Side-chain replacements in an antibody Fv against YtxJ

The target is the bacillithiol system redox-active protein YtxJ from Bacteroidota, possibly a single domain of it: MSFFGKMFDKKADDKESLPHVFWNCLEEVSFDAIEKQSFEKPIVIFKHSTRCSISRFVWNRFQQDYDIPDEKAVVYYLDLLAYRSISNEIAEKFGVIHQSPQVIVLKEGKAVYNASHDAIEVEKLKFLL

The starting Fv has these heavy and light variable domains: VH: DVQLQESGPSLVKPSQTLSLTCSVTGDKISFAQWSWIRKFPGNRLEYMGFVNLAGKAYYNPSLKSRISITRDTSKNQYYLDLNSVTTEDTATYYCANRNLRYWGQGTLVTVSA VL: DIVLTQSPATLSVTPGNSVSLSCRASQSVDGYLHWYQQKSHESPRLLIKYVGGLLSGIPSRFSGSGSGTDFTLSINSVETEDFGMYFCQQAYNKIFTFGGGTKLEIK

Predicted complex (target, then binder):
């Protein structure tokens, strides 16, 4: 765990805008906790680049389309511009090439699915969960 | 499916603490974020606050000095404490998840001498 | 605080007619605007998320539109089961606020 990772995470605490009523903030939990959760319930992680028009379009569509019952998955959101170190750790820990926007599904400590850009579809998640 | 149920007193005297429990079934409370909302006579809704997955609470500034939201993951319950109540705190109190998709049935709490 | 102003306060309608309910925000909410229905003796029910995202199981006669500060919930061909209270809610801030509500009642 790097000293600079903690310093960058501290800047994000000043944000007042939380556009994520349906998702948990990934920066608020440890990767060890997420890994343990994945043995009890599938984890969905959405990584979003808040200043990218393609990412905003995909994010808005995903939010409107998402109708999966809460008990089927624990859903996390990550603002990857504010939390680049966390985004890089996801790629390293779970062996998923970083992309943006990107959805990743974890089960039993492993990434079992990922999709990026226009390949992100809520309907495909239903078959995994 | 996720279900929520409020429990607690229906009558509280002014200056006392209003304490409510929300019992959650169908999911572990450690996997989500959980809210308290109240509806006043006259149909005004107020979002009181929430507790996140890590157990950190966030409160409506209008209530900040009086409100506490806590949880007990071993009982799968979360709680509302509202201190120093007045008759203006008379309302129907709801527990709900963070995205307000799942609500308890609500419990009317009357604050009266 | 973001204030949501709903109008009208009460809307009387004959079943079969269409209605529109207004919600105005005191500042832009960036599309984080949701609509709820509450019938007598029931808990609120989420109808529409993110301005126009209709929840599964909600009849298609309900729709939402708007942007910036001005939002509309529309009910095409009101049915008797639709009468009750309607609230808008912003999720732009951590602490949500609700509009004052519109009561939809039979004419």
């Amino acid at each position: 765990m790097s000293f600079f990772g903690k310093m960058f995470d501290k800047k994000a605490d000043d944000k007042e805008s939380l556009p994520h009523v349906f998702w948990n903030c990934l920066e608020e939990v440890s990767f060890d906790a997420i890994e343990k959760q994945s043995f009890e319930k599938p984890i969905v992680i959405f990584k979003h680049s808040t200043r990218c028009s393609i990412s905003r379009f995909v994010w808005n569509r995903f939010q409107q389309d998402y109708d999966i019952p809460d008990e089927k998955a624990v859903v996390y959101y990550l603002d990857l511009l504010a939390y680049r170190s966390i985004s890089n750790e996801i790629a390293e820990k779970f062996g998923v090439i970083h992309q943006s926007p990107q959805v990743i599904v974890l089960k039993e400590g492993k990434a079992v699915y990922n999709a990026s850009h226009d390949a992100i579809e809520v309907e495909k998640l239903k078959f995994l969960l | 499916d996720v279900q929520l149920q409020e429990s607690g007193p229906s009558l509280v005297k002014p200056s006392q603490t209003l304490s409510l429990t929300c019992s959650v079934t169908g999911d572990k409370i450690s996997f989500a974020q959980w809210s308290w909302i109240r509806k006043f006579p006259g149909n005004r809704l107020e979002y009181m606050g929430f507790v996140n997955l890590a157990g950190k609470a966030y409160y409506n500034p209008s209530l900040k000095s009086r409100i506490s939201i806590t949880r007990d993951t071993s009982k799968n319950q979360y709680y509302l404490d509202l201190n120093s109540v007045t008759t203006e705190d008379t309302a129907t109190y709801y527990c709900a998840n963070r995205n307000l998709r799942y609500w308890g049935q609500g419990t009317l709490v009357t604050v009266s001498a | 605080d973001i204030v949501l102003t709903q109008s009208p306060a009460t809307l009387s309608v004959t079943p079969g007619n269409s209605v529109s309910l207004s919600c105005r925000a005191s500042q832009s909410v960036d599309g984080y605007l949701h609509w709820y229905q509450q019938k007598s003796h029931e808990s609120p029910r989420l109808l529409i998320k993110y301005v126009g995202g209709l929840l599964s199981g909600i009849p298609s006669r309900f729709s939402g539109s708007g942007s910036g500060t001005d939002f509309t919930l529309s009910i095409n061909s009101v049915e008797t089961e639709d009468f009750g209270m309607y609230f808008c809610q912003q999720a732009y801030n951590k602490i949500f606020t609700f509009g004052g509500g519109t009561k939809l009642e039979i004419k």

The site combines a loop bearing P19, V21, F22 and N24 with a largely polar surface that includes E28, Q37, E40, K41, Q63, Q64, D70 and E71. Antibody residues carry the prefix H: or L: and are numbered sequentially along each chain; residues without a prefix belong to the target. All structures and effects on binding are computed, not measured. Each mutant is made from, and compared with, the working design, meaning the best so far.

1. Q: L:K94, in CDR-L3, only grazes E16. What does L:K94T do? A: Predicted binding is unchanged, and the starting Fv remains the working design. The threonine brushes K15 and E16. Although lysine and glutamate have opposite charges, this pair probably meets too loosely for the charge to matter.

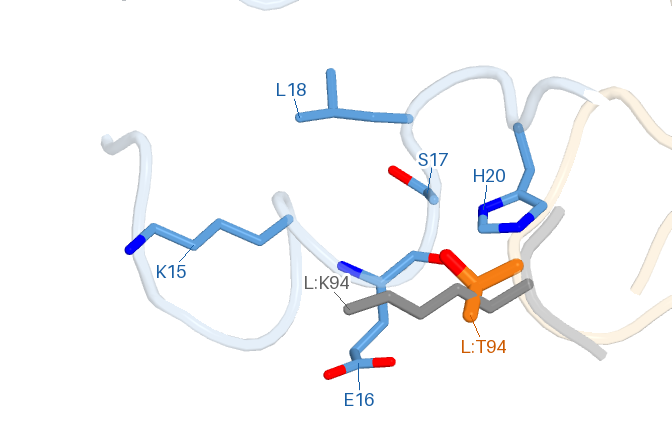
L:K94T near target K15, E16 and H20, with the old side chain gray, the new one orange and target residues blue. Each close-up shows one of several predicted models, with close polar atoms joined by dashes; the text follows the consensus of the predictions, so the two can differ.

2. Q: L:Y32, in CDR-L1, rests against P19 and hydrogen-bonds to W59. How does L:Y32D fare? A: It is predicted to be neutral and is not kept. The short aspartate gives up both contacts and just reaches H20. Elsewhere, hydrogen bonds form from H:N99 to D70 and from H:Y102 to E71. Either these offset the loss or the tyrosine contributes little.

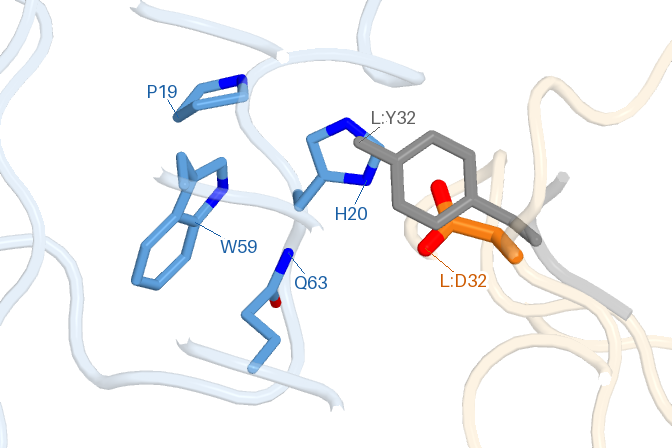
L:Y32D with target P19, H20, W59 and Q63.

3. Q: H:D27, in CDR-H1, forms a salt bridge with K41 and lies against E71. What follows from H:D27S? A: Predicted binding is reduced, so aspartate stays. Serine makes only glancing contact with K41 and has no charge to pair with it. The lost salt bridge is the likely cost, and a new hydrogen bond from H:R98 to the V21 backbone does not make up for it.

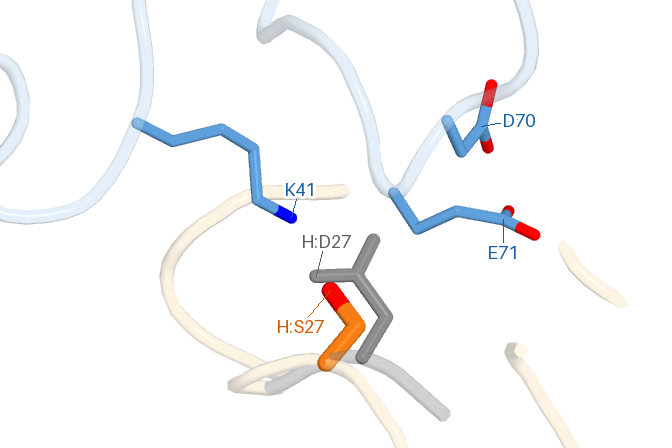
H:D27S with target K41, D70 and E71.

4. Q: H:N99, in CDR-H3, sits against F22. What is the effect of H:N99H? A: The replacement is predicted to be neutral and is set aside. Histidine keeps the F22 contact and adds a hydrogen bond to D70. Asparagine can make that bond too, as in mutant 2, so histidine may offer little that is new.

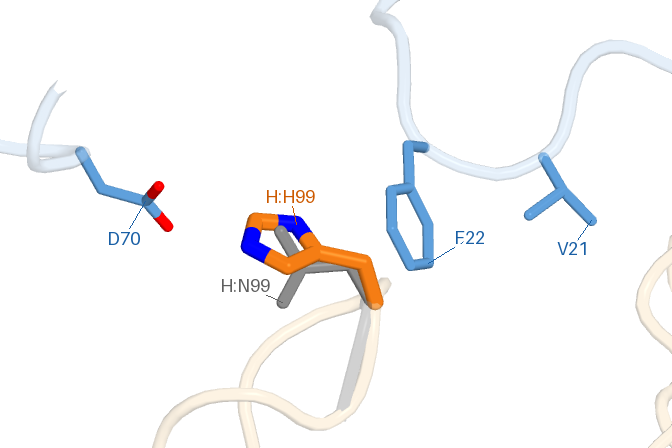
H:N99H with target V21, F22 and D70.

5. Q: H:S30, in CDR-H1, lightly brushes Q37. What happens with H:S30K? A: Predicted binding is unchanged, and serine is retained. The lysine forms a salt bridge with E40, but H:K28 already pairs with that glutamate. A second positive partner may add too little to repay the cost of immobilizing a flexible side chain.

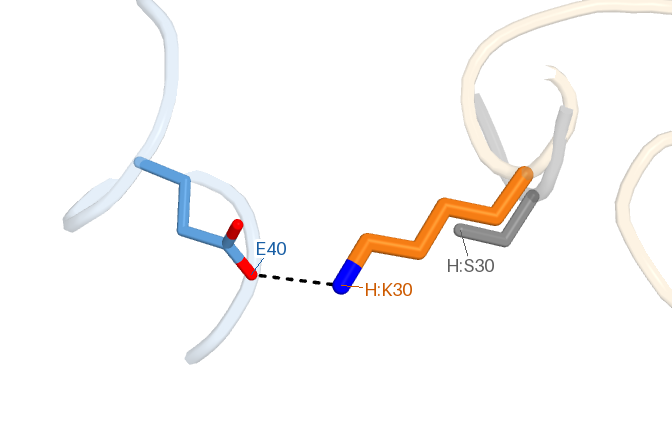
H:S30K with target E40.

6. Q: L:A91, in CDR-L3, makes slight contact with V21. How does L:A91V compare? A: It comes out ahead in the prediction and becomes the working design. Valine presses against F22, and its added methyl groups plausibly fill space beside the ring. Hydrogen bonds shift as well: H:R98 gains one to the V21 backbone, H:N99 to D70 and H:Y102 to E71, while L:Y32 loses its bond to W59, and L:K49 and L:Y50 lose bonds to Q63 and Q64. The gained bonds also appear in mutants 2 or 3 with no predicted net benefit, which points toward the nonpolar fit.

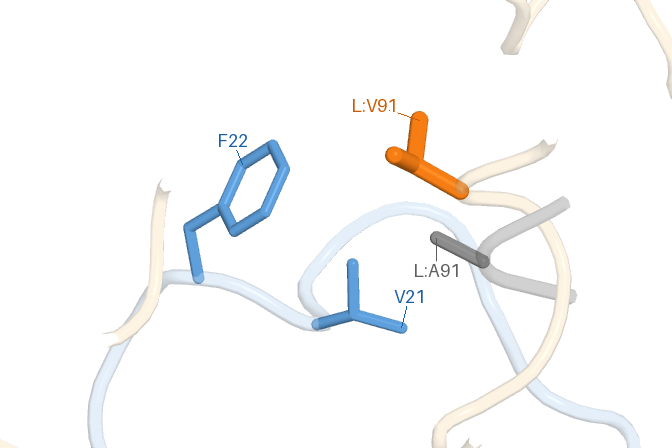
L:A91V with target V21 and F22.

7. Q: H:L53, in CDR-H2, lies against N24 and Y76. What does H:L53I do? A: Predicted binding is unchanged, so the working design keeps leucine. Isoleucine, equal in size but branched nearer the backbone, retains N24 and loses Y76. Meanwhile L:K49 and L:Y50 recover their bonds to Q63 and Q64, and L:Y92 meets S17. In this setting the two isomers seem interchangeable.

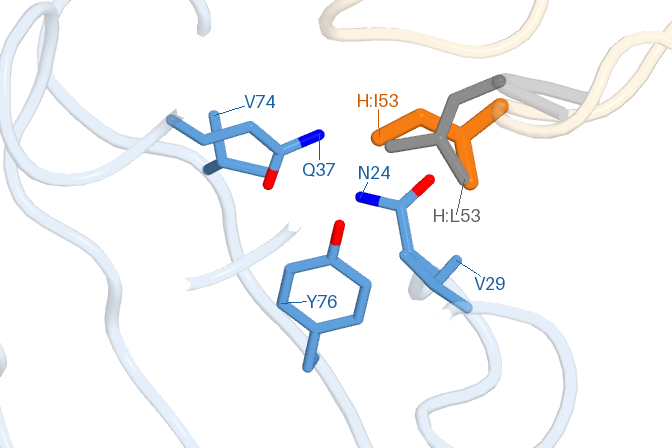
H:L53I with target N24, V29, Q37, V74 and Y76.

8. Q: H:K28, in CDR-H1, makes a salt bridge with E40. What is the result of H:K28G? A: It is predicted to impair binding and is dropped. Glycine has no lasting contact with the target. Farther off, H:R98 and L:F96 let go of V21, while H:R98 and L:Y92 bond to H20 and L:K49 to the Q63 backbone. The missing charge pair is the simplest explanation, though glycine may also loosen the loop.

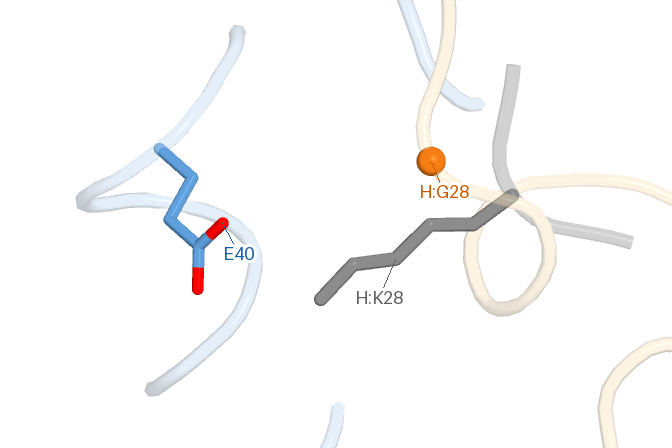
H:K28G with target E40.

9. Q: H:L53 still contacts N24 and Y76. How does H:L53P fare? A: This mutant comes out behind in the prediction and is not carried forward. Proline touches N24 but not Y76. H:Q33 switches its hydrogen bond from N24 to the F22 backbone, the H:F31 backbone bonds to N24, and H:N99 releases D70. Isoleucine also loses Y76, without a predicted penalty, so proline's smaller size or constrained backbone is the likelier cause.

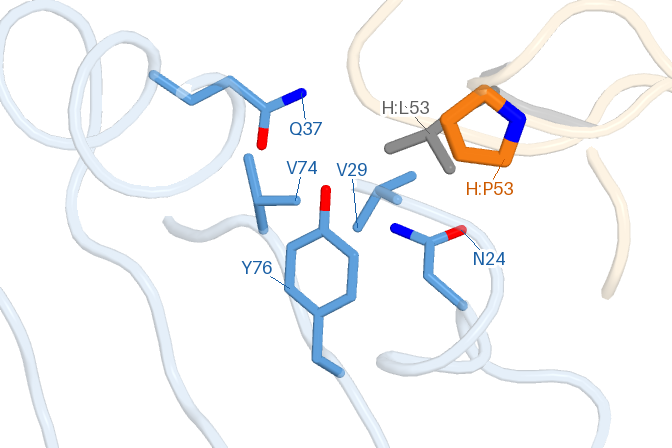
H:L53P with target N24, V29, Q37, V74 and Y76.

10. Q: In the working design, H:N99 touches F22 and hydrogen-bonds to D70. What follows from H:N99R? A: Predicted binding is improved, and arginine joins L:V91 in the working design. The long side chain runs along F22, W23 and D70 and forms a salt bridge with D70. Asparagine and histidine both manage a hydrogen bond there, so the advantage probably lies in arginine's full positive charge and greater reach.

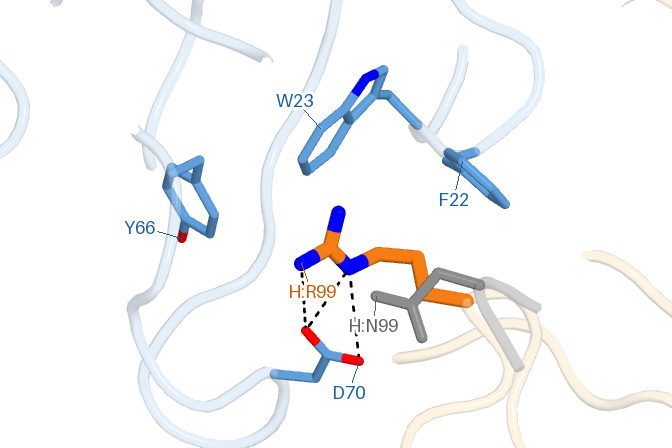
H:N99R with target F22, W23, Y66 and D70.

11. Q: L:V91 sits against F22. With H:R99 now present, what does the reversion L:V91A do? A: It is predicted to be strongly deleterious, and valine stays. Alanine still contacts F22, and elsewhere H:Y58 gains a hydrogen bond to E28 and H:Y102 engages D70. The contacts alone therefore do not explain so large a drop. Taken with mutant 6, it suggests that how fully the space beside F22 is filled matters more than simply touching the ring.

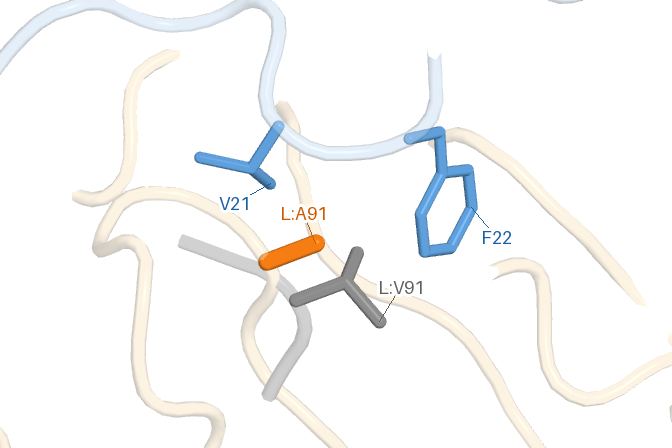
L:V91A with target V21 and F22.

12. Q: L:G31, in CDR-L1, has no persistent contact with the target. What happens with L:G31N? A: Predicted binding is unchanged, and glycine is retained. The asparagine just skims N60, while the H:Y58 hydrogen bond to E28 appears again. This position seems to lie at the rim, where a small polar side chain fits but finds little to do.

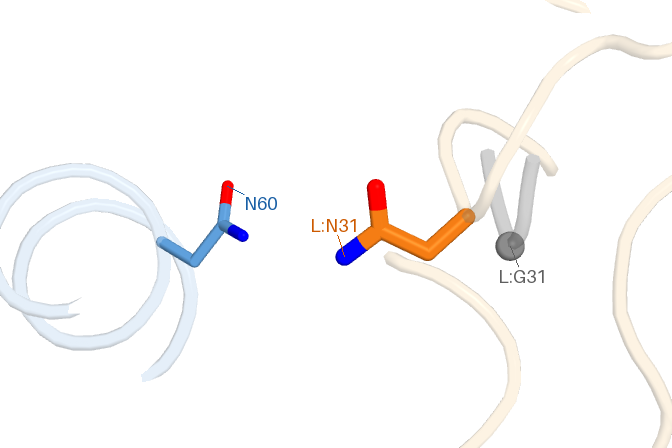
L:G31N with target N60.

13. Q: H:L53 now rests against N24 alone. How does H:L53I compare in a design containing H:R99? A: It is predicted to be beneficial and enters the working design. Isoleucine also rests against N24, while H:R99 loses contact with W23 and L:Y50 with Q63, so the contacts do not account for the gain. One possibility is that leucine, no longer reaching Y76, has lost an advantage it had in mutant 7. A replacement's predicted effect can depend on the rest of the design.

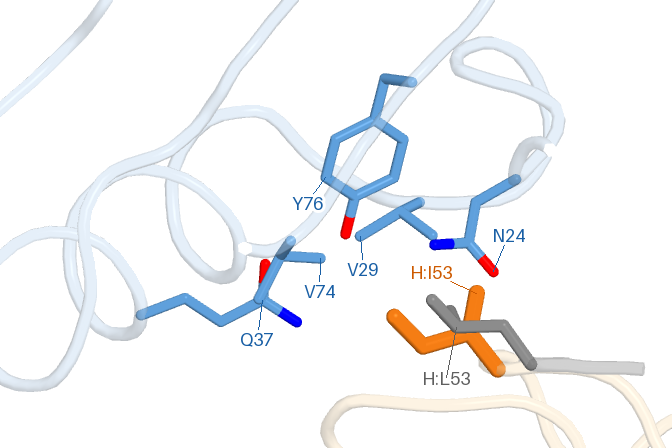
H:L53I in the H:R99 background, with target N24, V29, Q37, V74 and Y76.

14. Q: H:F31, in CDR-H1, nestles among Q37, E40, K41 and V74. What is the effect of H:F31R? A: Predicted binding is sharply reduced, so phenylalanine stays. Arginine forms a salt bridge with E40 but loses Q37 and V74 and brings its positive charge close to K41. L:Y92 also shifts from P19 to S17. Despite its charged residues, this patch probably suits a flat nonpolar ring that covers V74 and the hydrocarbon stems of the other side chains.

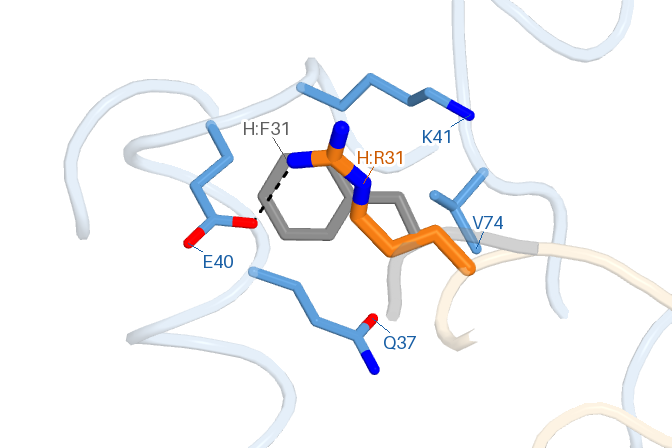
H:F31R with target Q37, E40, K41 and V74.

15. Q: L:V91 remains in contact with F22. What does L:V91Y do? A: It is predicted to impair binding and is not adopted. Tyrosine also lies against F22, while L:Y32 loses a hydrogen bond to N60 and H:Q33 gains one to the F22 backbone. With both alanine and tyrosine behind valine in the prediction, the space seems to suit a medium-sized side chain, and a phenol ring may crowd it.

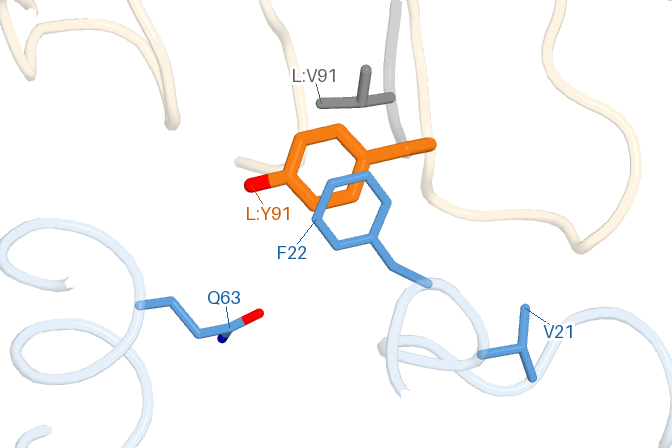
L:V91Y with target V21, F22 and Q63.

16. Q: H:K28 still pairs with E40. How does H:K28R fare? A: The replacement is predicted to be neutral, and lysine is retained. Arginine makes the same salt bridge. Set beside the glycine result, this suggests that the position needs a positive charge within reach of E40, and that either side chain can supply it.

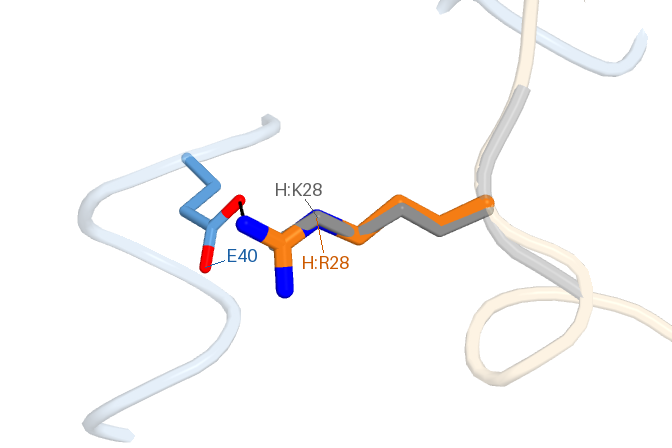
H:K28R with target E40.

The best design overall is H:L53I/H:N99R/L:A91V, which has a confidently modelled interface and comes out far ahead of the starting Fv in predicted binding.

Its sequences are: VH: DVQLQESGPSLVKPSQTLSLTCSVTGDKISFAQWSWIRKFPGNRLEYMGFVNIAGKAYYNPSLKSRISITRDTSKNQYYLDLNSVTTEDTATYYCANRRLRYWGQGTLVTVSA VL: DIVLTQSPATLSVTPGNSVSLSCRASQSVDGYLHWYQQKSHESPRLLIKYVGGLLSGIPSRFSGSGSGTDFTLSINSVETEDFGMYFCQQVYNKIFTFGGGTKLEIK

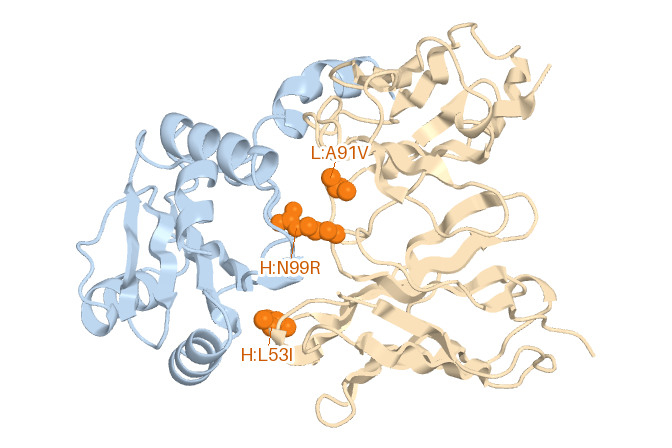
The final complex, with the target pale blue, the Fv pale orange and the side chains that differ from the start shown as orange spheres.

The predictions favor a binder that fits closely around target F22. In the best design, L:H34, L:V91, L:F96, H:R98 and H:R99 surround this ring, and L:91 does best with a compact, branched, nonpolar valine. A second packing site, formed by Q37, E40, K41 and V74, favors phenylalanine at H:31. Against N24, isoleucine at H:53 has the predicted edge over leucine once H:R99 is present.

Around these sites, the predictions favor complementary charges: aspartate at H:27 for K41, lysine or arginine at H:28 for E40, and arginine at H:99 for D70. The replacements tried at H:30, L:31, L:32 and L:94 make little predicted difference. They disfavor removing the charges at H:27 or H:28, placing proline at H:53, shrinking L:91 to alanine or enlarging it to tyrosine, and trading the H:31 ring for an arginine next to K41, even when that adds a salt bridge.